A nanobody against archaeal SRP19

The target was SRP19 from a Thermoplasmata archaeon, a subunit of the signal recognition particle, which directs nascent proteins to the membrane.

Target sequence: MPDHLYVYPTYLERGASRQDGRRIPATLALENASHEEIEAAARRLGFTATDEPNKQYPRTAFDSAGRVKIQKPPSMPKTRVLRALAEEIRRGRGRSGKP

Starting nanobody: QVQLVETGGGLVQPGGSLKLSCAASGSLSNFRYAGWYRQAPGKQRELVATMIIALDTDSEDSVKGRFTISRDNAKNTVYLQMNSLKPEDTAVYYCNAVLKDEPDDEYWGQGTQVTVSS

Folding the sequences together gives this model.
């Protein structure tokens, strides 16, 4: 039975501390990651993804727009999915030179 | 029906090496995700290594210093290279995978025994 992972842009945001909600190392994180980029990256990686633009990360030090619901295999680690998303978004940004 | 087949297990002395293989039987679909797990007697199954094939089919390996997960593009087979083996590495090793054409279905092998004995 598949598991769901909700991914907020804050999880991948370089400007957020771990306490603020970042869930990947800062060296892998992105500036101004968006829910649209997360959905597109998830789909390119082969995940079933549903964009939820009207859901927001619960307030801490960051407000973020939207989230993406991703179906993942139960045995795949959540942190592996998050790092894969960040790398795929970075690949898509590579021609623009964005971090 | 899809079946994952592990090979390469066996008895090895401490400090030795083994290379485990995992191939899908009953499907032409390539791997999208592969992982290796191990379970020693009386212990919970634990993750050893993972790979998401779609990220980098030619260069992406993500492994700690003794064990390396890899794939052979030509054979659509996933491997676990285990170096500097220790008695505590003794366990049944299981392959776990998701196929490209069935992204919501997860498969497990029956396991292969690795025994490191001094």
């Amino acid at each position: 039975m598949p598991d769901h992972l909700y991914v907020y842009p804050t999880y991948l945001e370089r400007g957020a501390s771990r306490q603020d909600g970042r869930r990947i190392p800062a060296t892998l994180a992105l500036e101004n990651a968006s829910h649209e980029e997360i959905e597109a990256a998830a789909r390119r990686l082969g995940f079933t993804a549903t964009d939820e633009p009207n859901k927001q990360y619960p307030r801490t030090a960051f407000d973020s727009a939207g989230r993406v619901k991703i179906q993942k295999p139960p045995s795949m680690p959540k942190t592996r999915v998050l790092r894969a998303l960040a790398e795929e978004i970075r690949r898509g940004r590579g021609r623009s030179g964005k971090p | 029906q899809v079946q994952l087949v592990e090979t390469g297990g066996g008895l090895v002395q401490p400090g030795g090496s083994l290379k485990l293989s995992c191939a899908a039987s009953g499907s032409l679909s390539n791997f999208r995700y592969a992982g290796w797990y191990r379970q020693a007697p009386g212990k919970q199954r634990e993750l050893v290594a993972t790979m998401i094939i779609a990220l980098d089919t030619d260069s992406e390996d993500s492994v700690k210093g003794r064990f390396t997960i890899s794939r052979d593009n030509a054979k659509n087979t996933v491997y676990l290279q285990m170096n500097s083996l220790k008695p505590e590495d003794t366990a049944v090793y299981y392959c776990n995978a998701v196929l490209k054409d069935e992204p919501d279905d997860e498969y497990w092998g029956q396991g292969t025994q690795v025994t490191v004995s001094s």

The site comprised target loop residues Pro2, Asp3, Gly46 to Thr48 and Lys72 to Pro77, the strand residue Gln71, and helical residues including Leu45, Arg80, Ala84, Glu87 and Glu88. Residues were numbered sequentially along each chain, without an antibody numbering scheme, and all substitutions were in the binder. Every structure and binding effect described here was computed, and none was measured.

1. The first mutant combined R32L and E102S. Binder Arg32, in CDR1, had rested on target Gly46 and hydrogen-bonded to its backbone, while Glu102, in CDR3, had no persistent contact. Upon these substitutions, the complex was predicted to form more readily, and both were kept. Leu32 lay against target Gly46, Phe47 and Pro73, a nonpolar patch plausibly suited to leucine, and binder Glu60 gained salt bridges to target Arg80 and Arg83. Ser102 made no lasting contact, but the two effects were not separated.

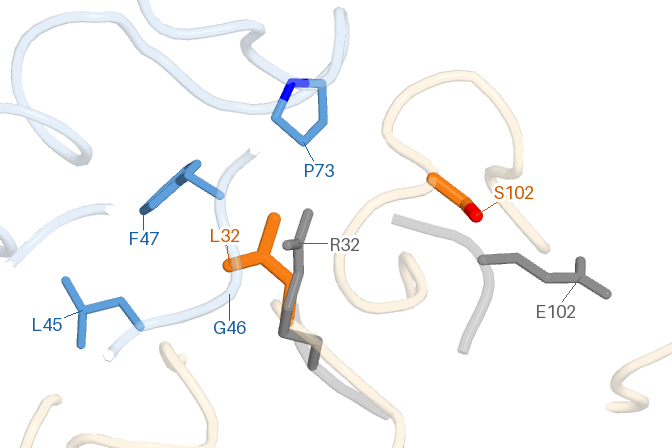
R32L and E102S near target Gly46, Phe47 and Pro73, with old side chains in gray, new ones in orange and target residues in blue. Here and below, any dashes link polar atoms that lie close in one sampled model; some don't hold up in repeat predictions, and the text doesn't count them.

2. T50I and P103S came next. Binder Thr50, in CDR2, had hydrogen-bonded to target Arg80, and Pro103, in CDR3, had touched target Pro2, Gln71 and Pro73. The pair made the nanobody bind better in the model and was carried forward. Ile50 packed against target Met76 and Arg80, while Ser103 hydrogen-bonded to the target's Gln71 backbone. The added contacts apparently outweighed the loss of the salt bridge to target Arg83.

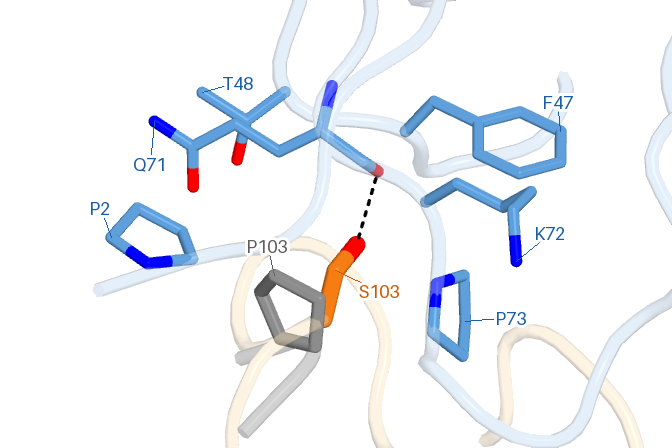
P103S with target Pro2, Gln71 and Pro73.

3. S103E replaced the serine that bonded to the backbone of target Gln71 and lay beside Pro73. It was a predicted loss for binding and was dropped. Glu103 formed hydrogen bonds to target Thr48, but binder Glu106 no longer packed against target Ser75. The new bonds may not have repaid the cost of drawing a carboxylate out of water.

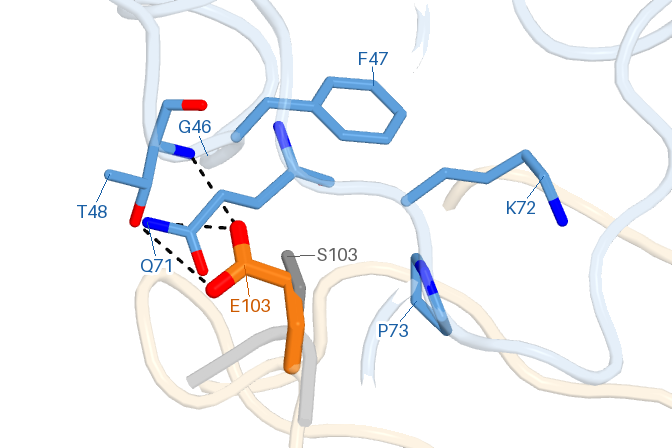
S103E with target Thr48, Gln71 and Pro73.

4. Another mutant paired S103D, at the same serine, with D104L, at an aspartate that touched target Pro2. Together they tended to worsen computed binding, and neither was kept. Leu104 reached target Pro2 and Gln71 to Pro73, but Asp103 only grazed Pro2, and binder Asp101 lost its backbone bond to target Gly46. CDR3 seemed to have shifted, though either substitution could have been responsible.

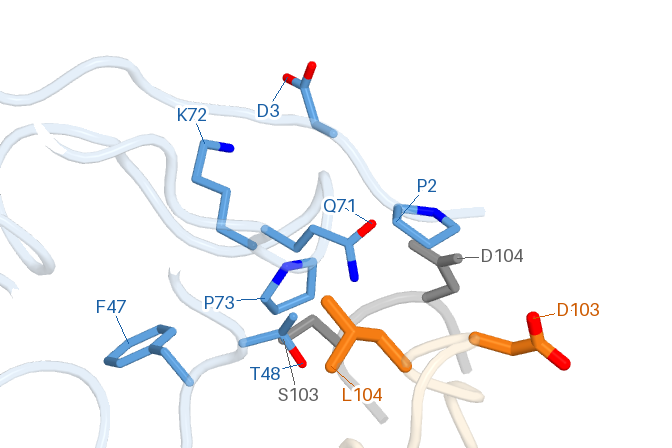
D104L and S103D with target Pro2, Gln71, Lys72 and Pro73.

5. L32F and Y33H altered adjacent CDR1 residues. Leu32 had covered target Gly46, Phe47 and Pro73, and Tyr33 had met target Pro73 and Met76. With both substitutions, the complex was predicted to form far less readily, and the mutant was discarded. No reliable binding arrangement emerged, so contacts could not explain the result.

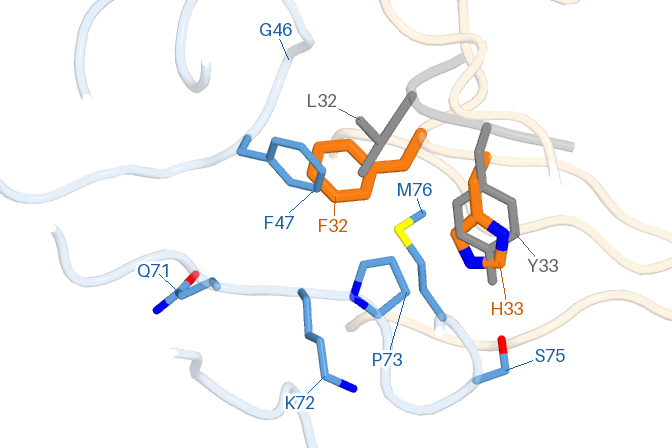
L32F and Y33H with target Gly46, Phe47, Pro73 and Met76.

6. Y33H was then combined with S103D, replacing the tyrosine on target Pro73 and Met76 and the serine bonded to target Gln71. This pair made the modelled nanobody bind far worse and was set aside. Its placement was again uncertain. The smaller, more polar histidine might cover the nonpolar surface poorly, but it was never tested alone.

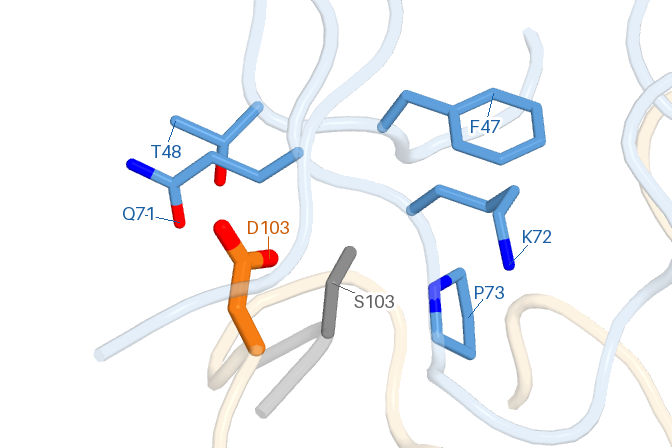
S103D with target Thr48, Gln71 and Pro73, the mutant laid onto the earlier design's pose.

7. D101P replaced a CDR3 aspartate whose backbone hydrogen-bonded to that of target Gly46. It was a predicted gain for binding and joined the best design so far. Pro101 itself scarcely met the target, and Ser103 gave up its bond to target Gln71. However, Ser102 now bonded through its backbone to target Gly46 and Thr48 and rested on Phe47. Proline restricts the backbone, and it probably favored a loop shape that presented its neighbor to the target.

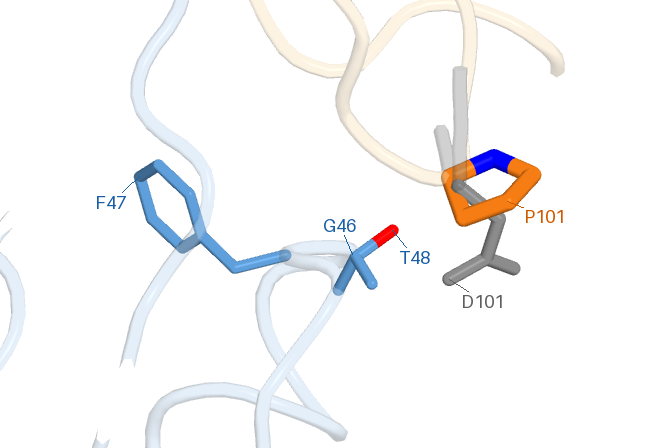
D101P with target Gly46, Phe47 and Thr48.

8. D104Y and E106D changed two acidic CDR3 residues. Asp104 had touched target Pro2 and Pro74, while Glu106 had touched Pro74 and hydrogen-bonded to both the backbone and side chain of target Ser75. The combination greatly worsened predicted binding and was dropped. Tyr104 bonded to the backbones of target Thr48 and Gln71, but Ser102 lost its hold on target Gly46 to Thr48, and Asp106 made no stable contact. The tyrosine may have displaced Ser102, and the shorter acid may have fallen short of Ser75.

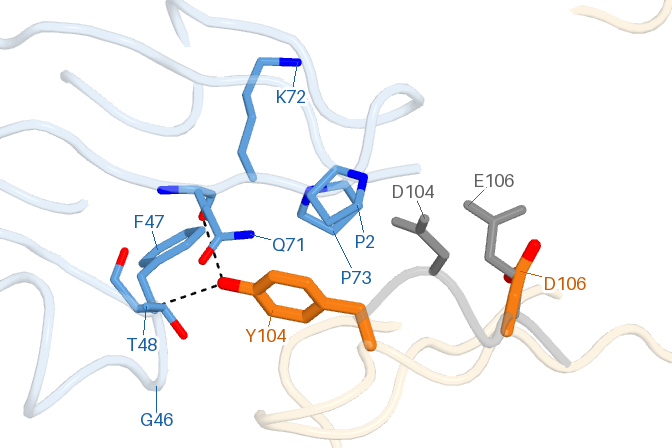
D104Y and E106D with target Pro2, Thr48, Gln71 and Pro73, the old binder laid onto the new pose.

9. D104G removed the side chain that lay against target Pro2 and Pro74. Upon this substitution, the complex was expected to form less readily, so aspartate stayed. Gly104 had no persistent contact, and binder Glu106 stopped packing on target Ser75. Glycine may have loosened the loop as well as removing contact surface.

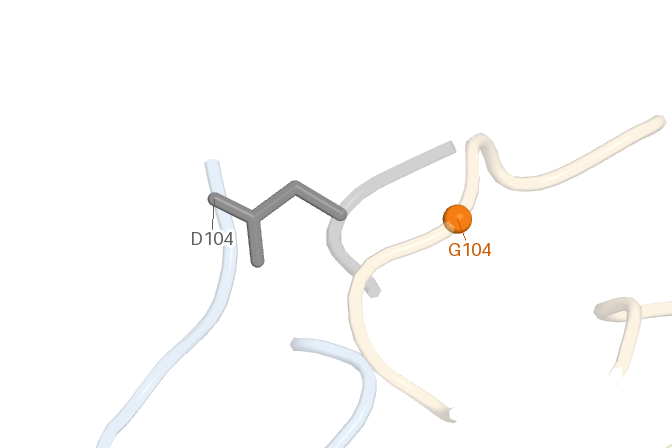
D104G, with the old binder laid onto the new pose and no target residue near enough to draw.

10. V98W and K100L replaced CDR3 residues that touched target Pro73 and Gly46, respectively. They made the nanobody bind far worse in the prediction and were not retained. Trp98 spanned target Pro73 and Pro74, and Leu100 still met Gly46, but Ser102 lost its contacts with target Gly46 to Thr48. The bulky indole may have pushed the loop aside, although K100L could also have contributed.

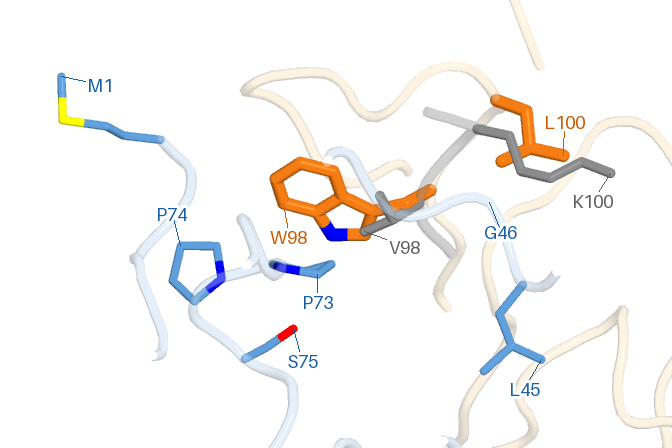
V98W and K100L with target Gly46, Pro73 and Pro74.

11. L55P replaced the CDR2 leucine that lay against target Leu45, Ala84, Glu87 and Glu88. It was a large computed loss for binding, and leucine was retained. Pro55 did not engage the target, and binder Ala54 lost both its contact with target Leu45 and its backbone bond to Arg91. Proline probably lacked the reach to cover these helices and also distorted the loop.

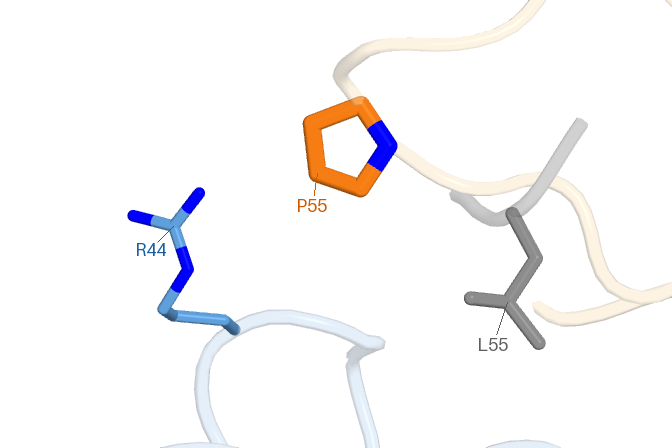
L55P with target Arg44, the old binder laid onto the new pose.

12. V98A trimmed the valine resting on target Pro73. The substitution tended to improve predicted binding and entered the best design so far. Ala98 still touched Pro73, and binder Glu106 now reached it too, although Asp104 lost contact with target Pro74. A smaller side chain apparently let the proline settle closer, consistent with the result for the tryptophan-containing mutant.

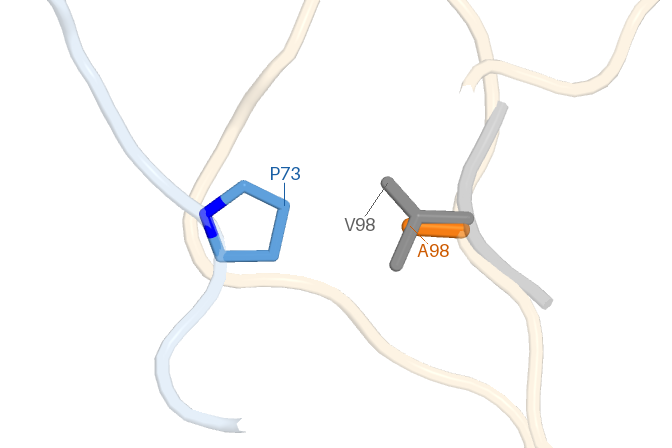
V98A with target Pro73.

13. L32F was next made alone, replacing the leucine on target Gly46, Phe47 and Pro73. With it, the modelled complex formed far less readily, so leucine stayed. Phe32 touched target Phe47 and Met76 but left Gly46 and Pro73, while binder Ala54, Leu55 and Lys100 each lost a contact. The rigid ring probably fitted the patch poorly, which might also account for the fifth mutant.

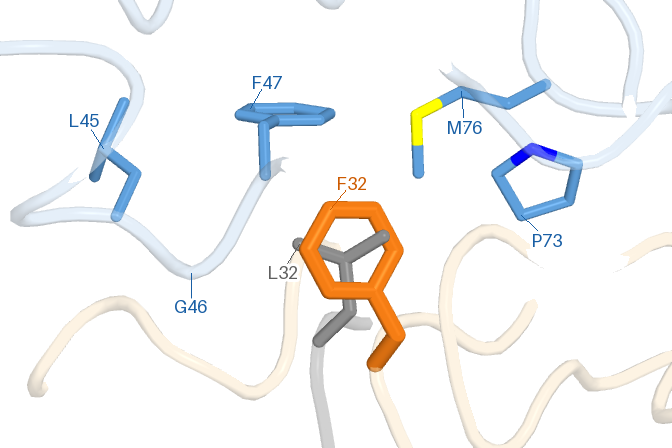
L32F with target Gly46, Phe47, Pro73 and Met76.

14. I50T restored the original threonine in place of the isoleucine against target Met76 and Arg80. The reversion made the nanobody bind worse by computation and was dropped. Thr50 recovered its hydrogen bond to Arg80 but did not cover Met76, and binder Glu60 regained its salt bridge to target Arg83. Nonpolar packing seemed to be worth more here than these polar interactions.

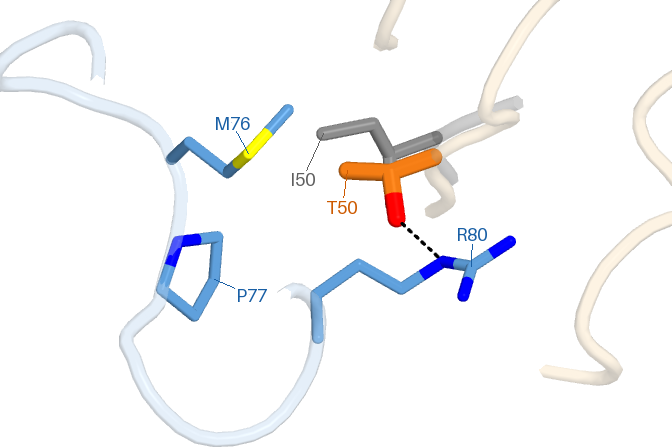
I50T with target Met76, Pro77 and Arg80.

15. S103T added a methyl group to a serine that by now only brushed target Gln71, Lys72 and Pro73. It was predicted to be roughly binding-neutral, and serine was kept. Thr103 made the same marginal contacts, suggesting room for either small, uncharged residue.

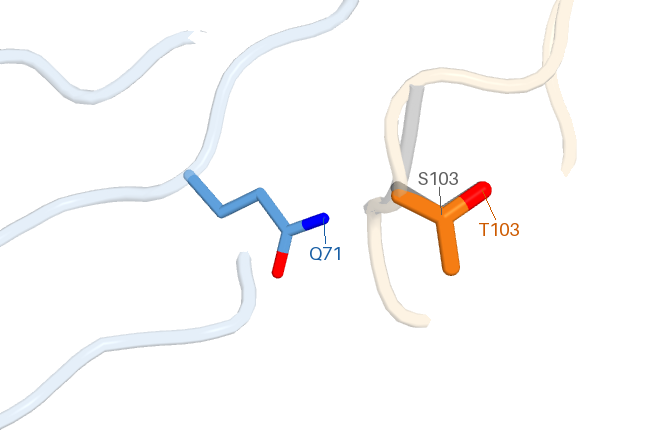
S103T with target Gln71.

16. D104E lengthened the acidic side chain touching target Pro2. It left computed binding about the same and was not adopted. Glu104 also touched Pro2, so preserving the charge and contact was apparently enough.

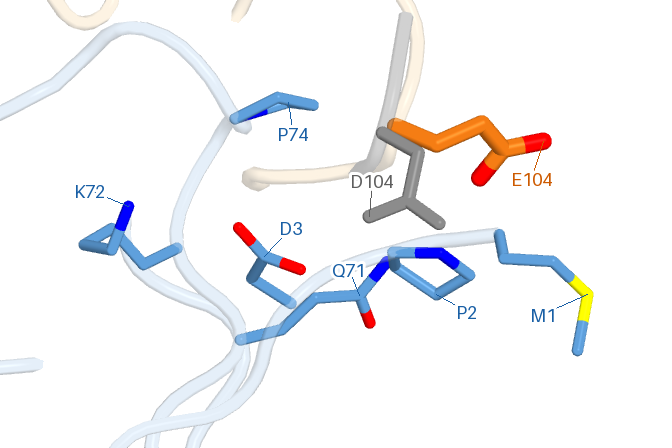
D104E with target Pro2, Asp3 and Pro74.

17. I50G removed the side chain covering target Met76 and Arg80. Upon this substitution, the complex was predicted to form less readily, and isoleucine remained. Gly50 hardly reached Arg80, and binder Tyr33 lost contact with target Pro73. Binder Leu32 and Ile52 gained contacts but apparently could not make up for the missing hydrophobic bulk.

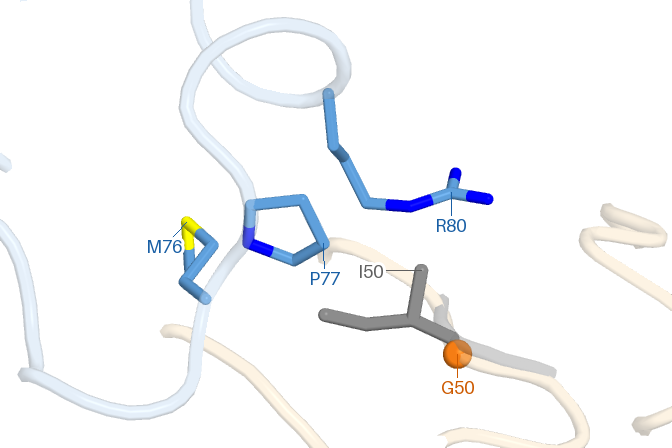
I50G with target Met76, Pro77 and Arg80.

The best design overall was the twelfth mutant, carrying R32L, T50I, V98A, D101P, E102S and P103S. It was predicted to bind far better than the starting nanobody, and its interface was modelled with confidence.

Final nanobody: QVQLVETGGGLVQPGGSLKLSCAASGSLSNFLYAGWYRQAPGKQRELVAIMIIALDTDSEDSVKGRFTISRDNAKNTVYLQMNSLKPEDTAVYYCNAALKPSSDDEYWGQGTQVTVSS

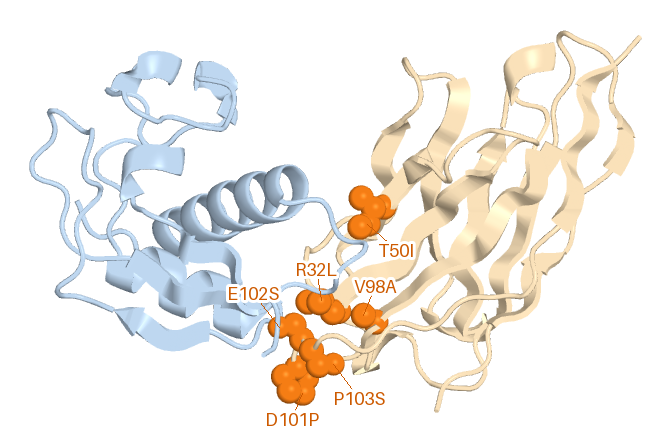
The whole final complex, with the target in pale blue, the binder in pale orange and side chains that differ from the start as orange spheres.

The predictions favored closely fitted nonpolar side chains on this target: binder Leu32 over target Gly46, Phe47 and Pro73, Ile50 against Met76 and Arg80, Leu55 on the helices, and a small Ala98 beside Pro73. Binder Tyr33 and Ile52 added cover for target Met76, and framework Tyr37, Leu47 and Glu60 met target Ser75, Pro77 and Arg80, respectively. In CDR3, the favored arrangement was Pro101 followed by Ser102 bonded to target Gly46 and Thr48, a small uncharged residue at 103, either acid at 104, and Glu106 bonded to target Ser75.

The predictions disfavored phenylalanine at binder position 32, threonine or glycine at 50, proline at 55, glutamate at 103 and glycine at 104. Histidine at 33, tryptophan at 98, leucine at 100, aspartate at 103 or 106, and leucine or tyrosine at 104 were suspect only as members of unfavorable pairs. New contacts tended not to help when they came at the expense of the backbone bonds to target Gly46 and Thr48.